# Mutating a minibinder against an archaeal MTH1187 family thiamine-binding protein

Target, an MTH1187 family thiamine-binding protein: MPLANVTVIPLGTGSTSLSKYIADCVKEIEKTGIKHTLTPFGSVLEGSLDEIFEVIKMIHEVPFKHGVMRVATLVNIDDRRDKKGSAEQKLKSVKDRLET

Starting minibinder, 77 residues: SKEKEKLLKKFMKKGMKIFEKLIEKYNKAAKQGKDDDDLVALIVSFAQEFNSKLQGFAENGEDVKSIEDFLDSFSLQ

The two are predicted to dock like this:
């Protein structure tokens, strides 16, 4: 099962605060129902490649909807097909780090 | 453990401060009409490496010294 660590970085904003953009990205992720865990700089998504890339496209657009004109988006996909259960362990570990 | 959770929160807080400071530096340059693509690359590299080190710490593959050294390297710049 693919697991993606996604970080959306809005640039050229009038504010250094990222909390608004992060909150709106999380709201879009929650609408999809994809299995996810919030990280300090993004989200870990677990799903099919199609589901993951659809979600990435959606959250990449979030800062542009707020008038941001430059976004850097990081994606790290770990797609392990030689063992079962590894993706679930990684997601659970990241989720545990983010319970604040 | 409680100690590991406490350290993780500390590192996340410090990492977020550095991240926001780098973005602010870019935003100031962009306001002056300067597209600092090297600074964007630095911001991206910081986020990638910090995410990796936090994951490694949570999985017991990364130690406290490694994360502290990484964060300190950005505080000295």
């Amino acid at each position: 099962m693919p697991l993606a660590n996604v970080t959306v970085i809005p640039l050229g904003t009038g504010s250094t605060s990222l909390s608004k953009y992060i909150a709106d990205c999380v709201k879009e992720i929650e609408k999809t129902g994809i299995k996810h865990t919030l990280t300090p700089f993004g989200s870990v998504l677990e799903g099919s490649l199609d589901e993951i890339f659809e979600v990435i496209k959606m959250i990449h657009e979030v800062p542009f909807k707020h008038g941001v004109m430059r976004v850097a988006t990081l994606v790290n996909i770990d797609d392990r097909r030689d063992k079962k259960g590894s993706a679930e362990q990684k997601l659970k570990s990241v989720k545990d780090r983010l319970e604040t | 453990s409680k100690e590991k959770e406490k350290l993780l929160k500390k590192f996340m807080k410090k990492g977020m401060k550095i991240f926001e400071k780098l973005i602010e530096k870019y935003n100031k340059a962009a306001k002056q009409g300067k597209d600092d693509d090297d600074l964007v690359a630095l911001i991206v590299s910081f986020a990638q490496e910090f995410n990796s080190k936090l994951q490694g710490f949570a999985e017991n593959g990364e130690d406290v010294k490694s994360i502290e050294d990484f964060l300190d390297s950005f505080s000295l710049q």

The target site combined strand residues Thr7, Ile9 and Leu74, helical Leu18, and loop residues Leu11, Gly12, Thr13, Pro40, Phe41 and Arg70. The binder covered it with helices 1 and 2. All structures and outcomes here were computed, and none was confirmed by experiment.

Each mutant was built on and compared with the baseline, the best design up to that point. Residues below are the binder's unless assigned to the target.

## N27L + L54K

Asn27 in helix 1 hydrogen-bonded to target Gly12 and Thr13, and Leu54 in helix 2 packed against target Pro40. Following N27L + L54K, the binder was predicted to bind far more weakly, and the pair was dropped.

No reliable bound structure emerged. A leucine side chain cannot hydrogen-bond, and lysine put a charge at a nonpolar contact, so either could have contributed.

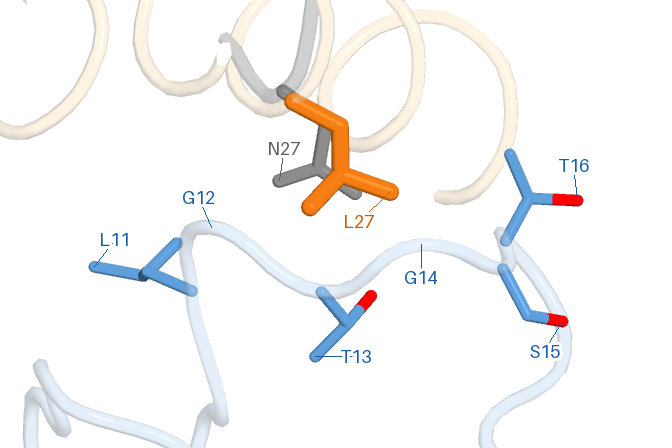
N27L laid onto the earlier design's pose by target residues Leu11 to Thr16, with the old side chain gray, the new one orange and the target blue. These views use one predicted model apiece and draw its polar contacts as dashes; the text goes by what most predictions agree on, which may be fewer bonds.

## E20L + V40Y

Glu20 in helix 1 lay against target Leu18, and Val40 in helix 2 against target Leu11. Relative to the baseline, E20L + V40Y seemed to disfavor complex formation in the model, and it was set aside.

The mutant's placement was too uncertain to read contacts from. Tyrosine may have been too bulky for valine's place, though the mutations were not separated.

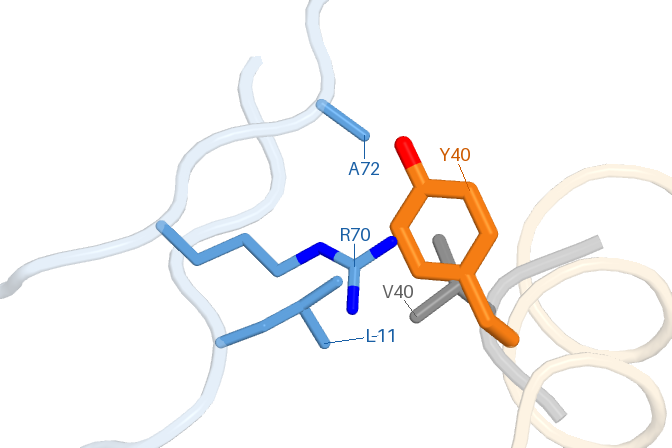
V40Y with target Leu11, Arg70 and Ala72.

## K10R

Lys10 in helix 1 had no persistent contact with the target. With K10R in the binder, predicted affinity held roughly level, and lysine stayed.

Arginine found no partner either, as might be expected of a charge-preserving swap away from the interface.

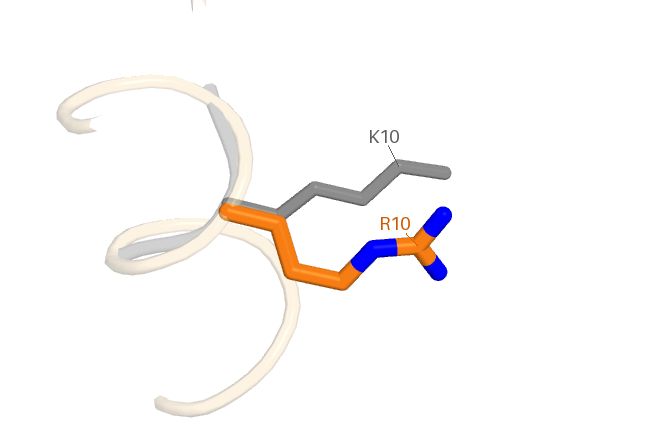
K10R, with no target residue near enough to draw.

## M16F + F50Y

Met16 in helix 1 and Phe50 in helix 2 both touched target Phe41. After M16F + F50Y, predicted binding was about as strong as before, and the baseline stood.

Phe16 reached target Leu18 and Ile22 as well as Phe41, while Tyr50 kept the Phe41 contact. The larger side chains apparently fitted, but wider contact brought no net gain.

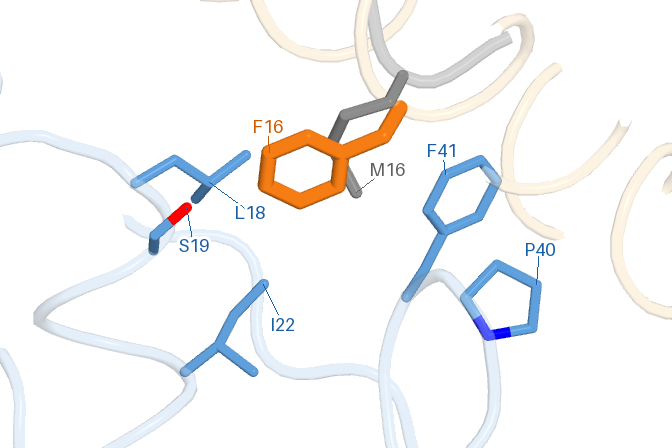
M16F with target Leu18, Ser19, Ile22, Pro40 and Phe41.

## V40T + V44M

In helix 2, Val40 rested on target Leu11 and Val44 on target Leu74. V40T + V44M appeared to make the modelled complex less favorable and was not kept.

Thr40 only grazed target Leu11 and Arg70. Met44 added target Ala72, but Gln48 left target Leu74 and Leu54 left target Pro40. A polar hydroxyl may have suited the leucine contact poorly, or the longer methionine may have shifted the helix.

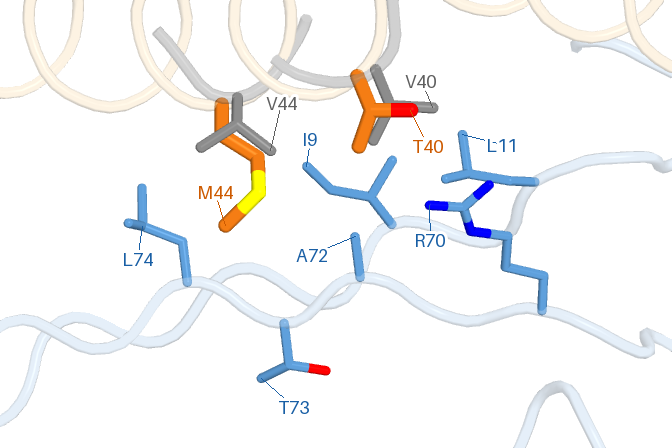
V40T + V44M with target Ile9, Leu11, Arg70, Ala72 and Leu74.

## F46Y

Phe46 in helix 2 packed against target Phe41. When F46Y went in, computed affinity barely moved, and phenylalanine was retained.

Tyr46 made the same contact, suggesting that the ring did the packing and the hydroxyl mattered little.

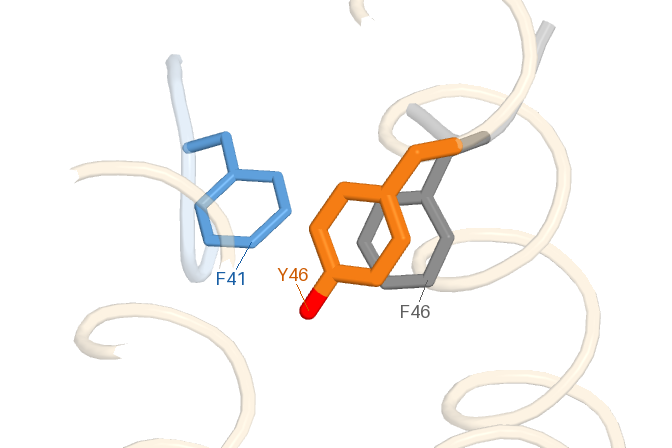
F46Y with target Phe41.

## E49I + Q55E

In helix 2, Glu49 had no regular target partner, and Gln55 brushed target Lys90. Following E49I + Q55E, the binder was predicted to bind more strongly, and this mutant became the baseline.

Glu55 formed a salt bridge with target Lys90, while Ile49 stayed off the interface. Lys9 and Met12 gained contacts with target Thr100 and Leu98, respectively, although Lys4 approached the like-charged target Arg97. The salt bridge was a plausible contributor, but neither mutation was tested alone.

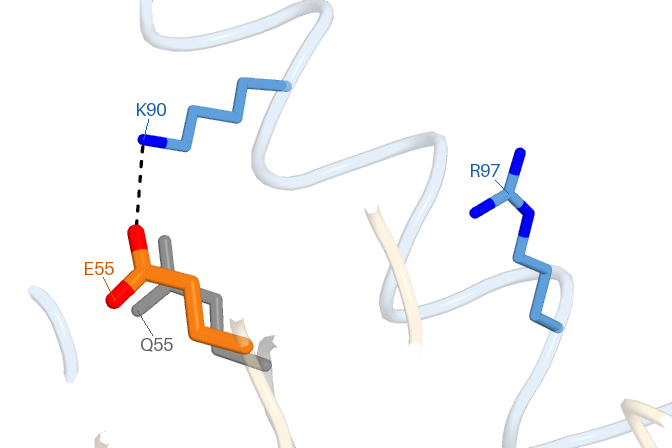
Q55E with target Lys90 and Arg97.

## Y26E

Tyr26 in helix 1 covered target Leu11 and Gly12 and hydrogen-bonded to target Arg70. Against the new baseline, Y26E was predicted to disfavor the complex heavily, so tyrosine stayed.

Glu26 still touched target Leu11 and hydrogen-bonded to the Gly12 backbone, but it did not engage Arg70 despite the opposite charge. Ala47 also lost target Phe41. Tyrosine's ring probably supplied both a broad packing surface and the reach to place its hydroxyl at the arginine.

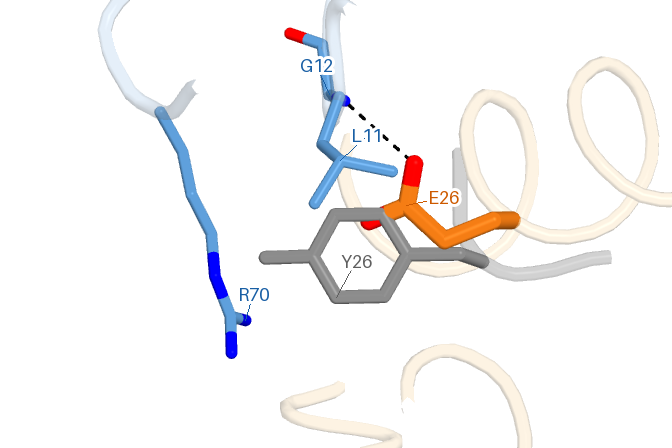
Y26E with target Leu11, Gly12 and Arg70.

## K9L + F46A

Lys9 in helix 1 touched target Thr100 and hydrogen-bonded to its backbone, while Phe46 met target Phe41. With K9L + F46A, predicted affinity fell, and both were discarded.

Neither new residue kept a stable target contact, and Phe19 and Ala47 also came off target Phe41. Removing the ring at 46, which tyrosine had preserved, may have loosened that cluster, though K9L could have shared the cost.

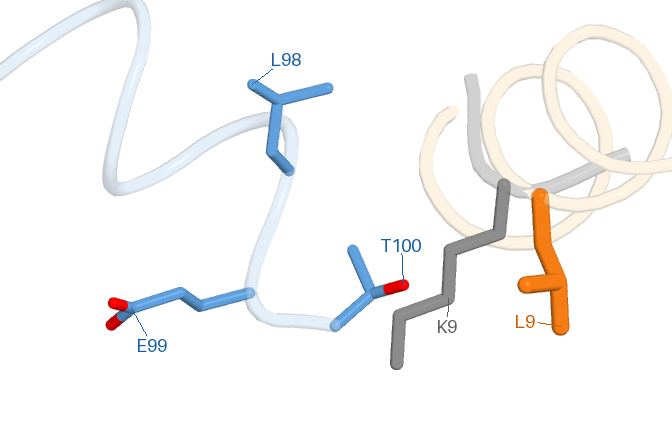
K9L with target Leu98, Glu99 and Thr100.

## E5K + N51Q

Glu5 in helix 1 skimmed target Arg97 and Thr100, and Asn51 in helix 2 lightly touched target Asn5, Thr7 and Phe41. After E5K + N51Q, the binder was expected to bind about as well as before, and the baseline was unchanged.

Gln51 hydrogen-bonded to target Asn5 and Thr7 and packed against Phe41, and Lys5 met target Thr100. Meanwhile, Lys9 lost target Thr100 and Glu55 stopped packing against target Lys90. Gains and losses may have cancelled.

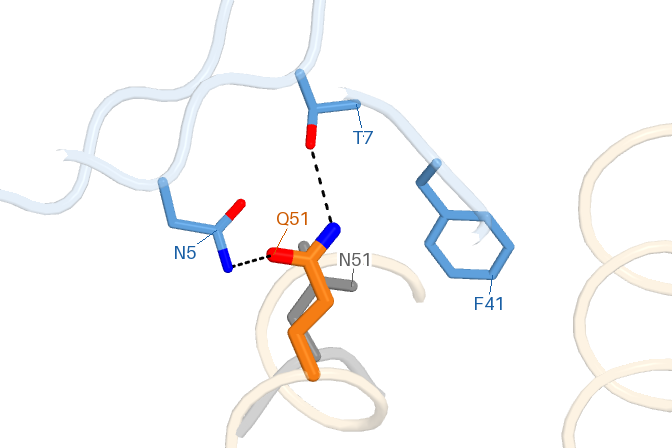
N51Q with target Asn5, Thr7 and Phe41.

## E20R + F46I

Glu20 made only glancing contact with target Leu18 in this baseline, and Phe46 lay against target Phe41. E20R + F46I seemed to work against the predicted complex and was not carried forward.

Arg20 merely brushed target Leu18 and Ser19, and both Ile46 and Ala47 were off target Phe41. As with alanine, a nonaromatic residue at 46 accompanied a poorer result, although a second mutation again clouded the cause.

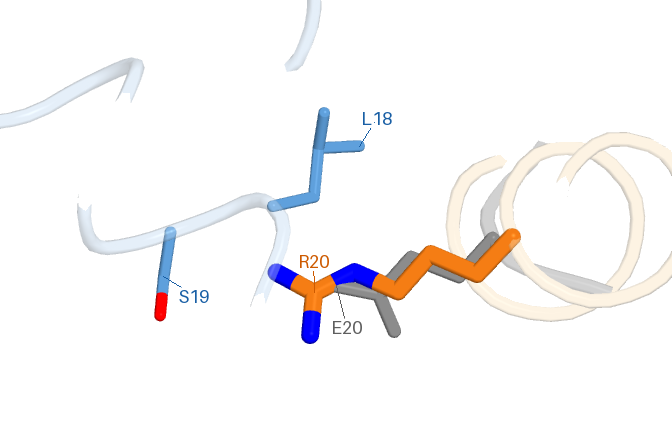
E20R with target Leu18 and Ser19.

## M12E

Met12 in helix 1 packed against target Pro40 and Leu98. When M12E was introduced, predicted affinity rose, making this the baseline.

Glu12 kept target Pro40 but not Leu98. Leu8 and Lys9 lost their contacts with target Arg97 and Thr100, and Lys4 no longer sat near that arginine. Relieved repulsion may have helped, but the same pairing had vanished in poorer mutants too, so the contacts did not fully explain the gain.

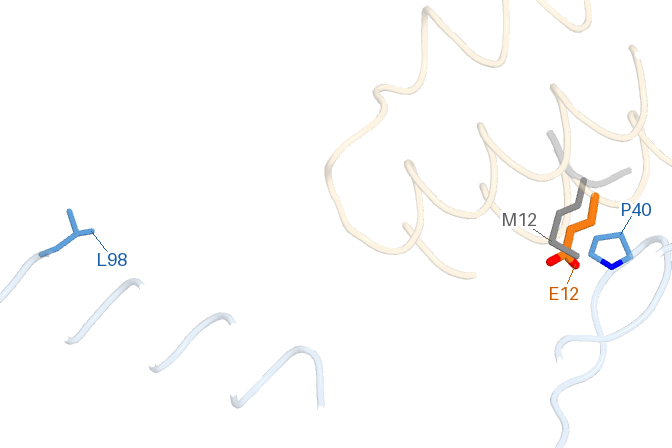
M12E with target Pro40 and Leu98.

## N27M

Asn27 packed against target Gly12 and Thr13 and hydrogen-bonded to both, including through their backbone. Following N27M, predicted binding was much weaker, and asparagine was kept.

Met27 touched target Gly12 without any of those hydrogen bonds, and Ala47 lost target Phe41. This single mutation agreed with the earlier N27L pair: the loop's backbone groups apparently needed a polar partner, which hydrophobic packing could not replace.

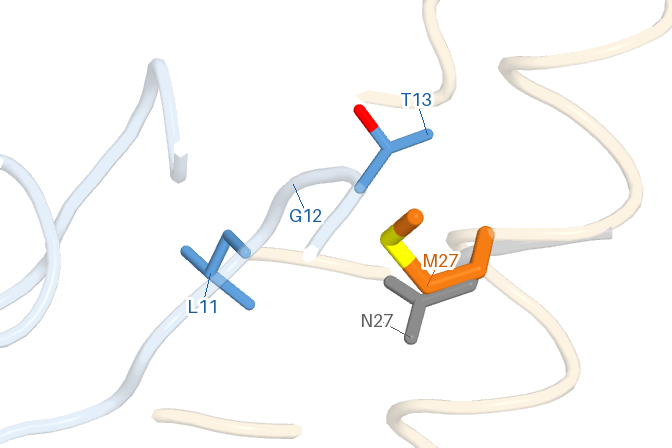
N27M with target Leu11, Gly12 and Thr13.

## F50L + N51Q

Phe50 contacted target Phe41, and Asn51 now hydrogen-bonded to target Thr7. Relative to the baseline, F50L + N51Q seemed to leave computed complex formation about the same, and it was not adopted.

Gln51 preserved the hydrogen bond, and both new residues touched target Phe41. Phe46 and Ala47 lost that ring, and Leu54 lost target Pro40. The packing around target Phe41 could apparently be redistributed at little cost.

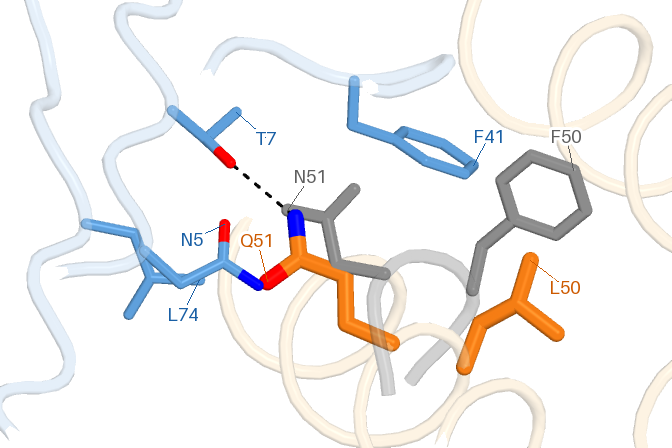
F50L + N51Q with target Asn5, Thr7, Phe41 and Leu74.

## F19E + Q48N

Phe19 in helix 1 sat among target Ile9, Leu18 and Phe41, and Gln48 in helix 2 leaned on target Leu74. With F19E + Q48N, predicted affinity dropped sharply, and the pair was rejected.

Asn48 still reached target Leu74, but Glu19 kept only target Phe41. Ile23 lost target Leu18, and Asn27 lost a hydrogen bond to target Thr13. A charge in this hydrophobic patch was the likelier cause, though it was not isolated.

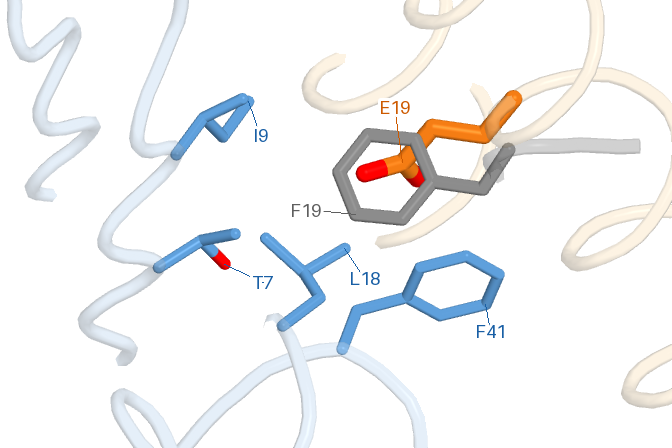
F19E with target Thr7, Ile9, Leu18 and Phe41.

## A29K + F50T

Ala29 in helix 1 had no lasting target contact, while Phe50 rested on target Phe41. After A29K + F50T, the model predicted stronger binding, and this mutant became the baseline.

Lys29 remained clear of the target, Thr50 kept target Phe41, and Phe19 gained target Thr7. A smaller residue at 50 may have let Phe19 settle differently, but leucine there had brought no gain in its pair, and A29K may have contributed.

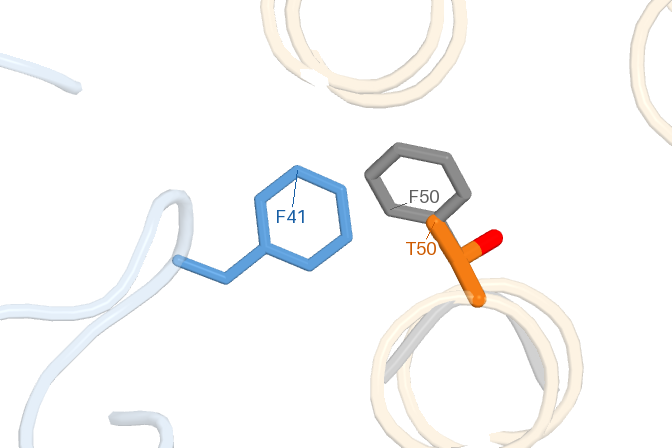
F50T with target Phe41.

## D35Y + E55N

Asp35, in the loop between the helices, formed a salt bridge with target Arg70, and Glu55 by now only grazed target Asn5. D35Y + E55N appeared to have little effect on the modelled complex's stability, and the baseline remained.

Tyr35 just brushed target Arg70, and Asn55 had no consistent partner. Tyr26 gained target Gly12, while Phe19 lost target Thr7. The Asp35 salt bridge seemed dispensable, perhaps because Asp37 also paired with that arginine.

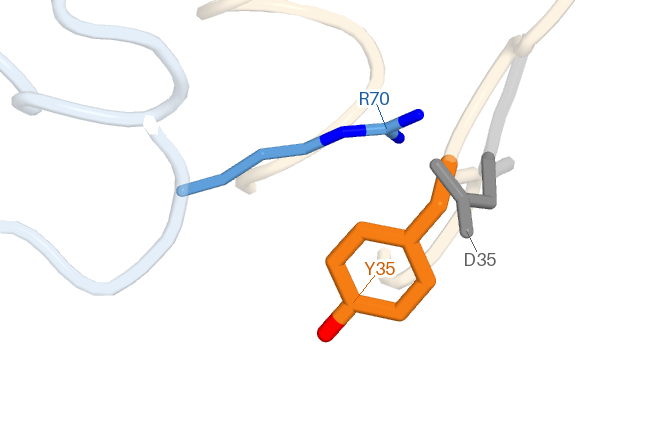
D35Y with target Arg70.

## V40A

Val40 still packed against target Leu11. When V40A was put into the binder, predicted affinity declined, so valine stayed.

Ala40 hardly reached target Leu11 or Arg70, and Asp35 lost its salt bridge to that arginine. Since losing this bridge had been tolerated before, reduced packing was the likelier cause. Together with the tyrosine and threonine mutants, this suggested a need for a nonpolar side chain of about valine's size.

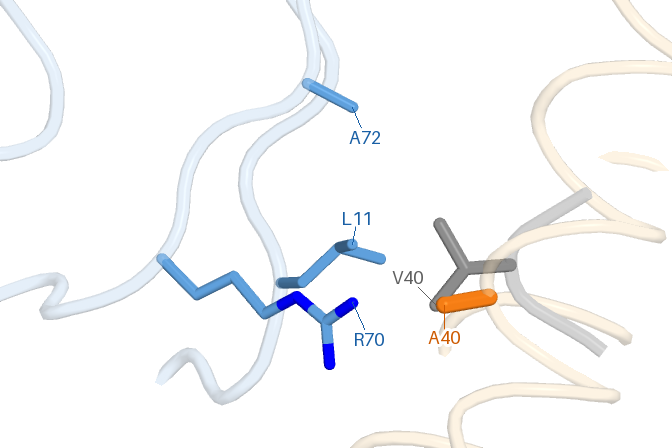
V40A with target Leu11, Arg70 and Ala72.

## The resulting design

The best design carried M12E + A29K + E49I + F50T + Q55E. It was predicted to bind far better than the start, with a confidently modelled interface.

Final sequence: SKEKEKLLKKFEKKGMKIFEKLIEKYNKKAKQGKDDDDLVALIVSFAQITNSKLEGFAENGEDVKSIEDFLDSFSLQ

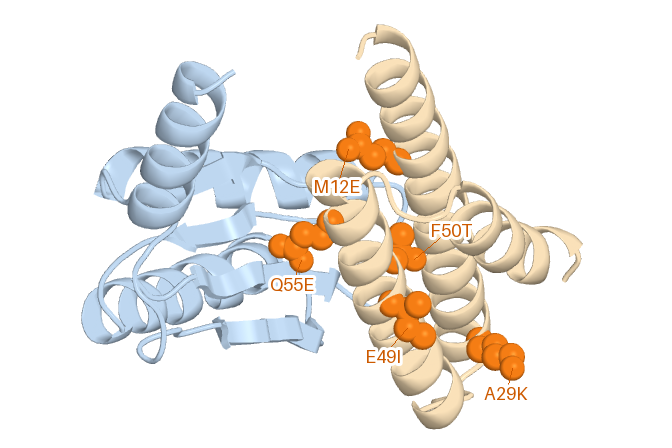
The whole final complex, with the target pale blue, the binder pale orange and side chains that differ from the start as orange spheres.

## What the target wants from a binder

The predictions favored a hydrophobic core flanked by specific hydrogen bonds. The clearest requirements were Asn27 as a polar partner for target Gly12 and Thr13, Tyr26 spanning target Leu11 and Arg70, and a compact nonpolar Val40 against target Leu11. Phe19 and Ile23 covered target Ile9 and Leu18, although Phe19 was changed only in a pair and Ile23 never.

Around target Phe41, the predictions favored an aromatic residue at 46, on evidence partly from paired mutations. Position 16 accepted methionine or phenylalanine, and position 50 accepted side chains from threonine to tyrosine. Either asparagine or glutamine at 51 could hydrogen-bond to target Thr7, and glutamate was preferred to methionine at 12, beside target Pro40.

The predictions argued against hydrophobic replacements at 27, glutamate at 26 and probably 19, and shrinking Val40, with less direct evidence against making it bulky or polar. They gave little reason to depend on the salt bridges from positions 35 and 55, or to assume that extra contacts alone would strengthen binding.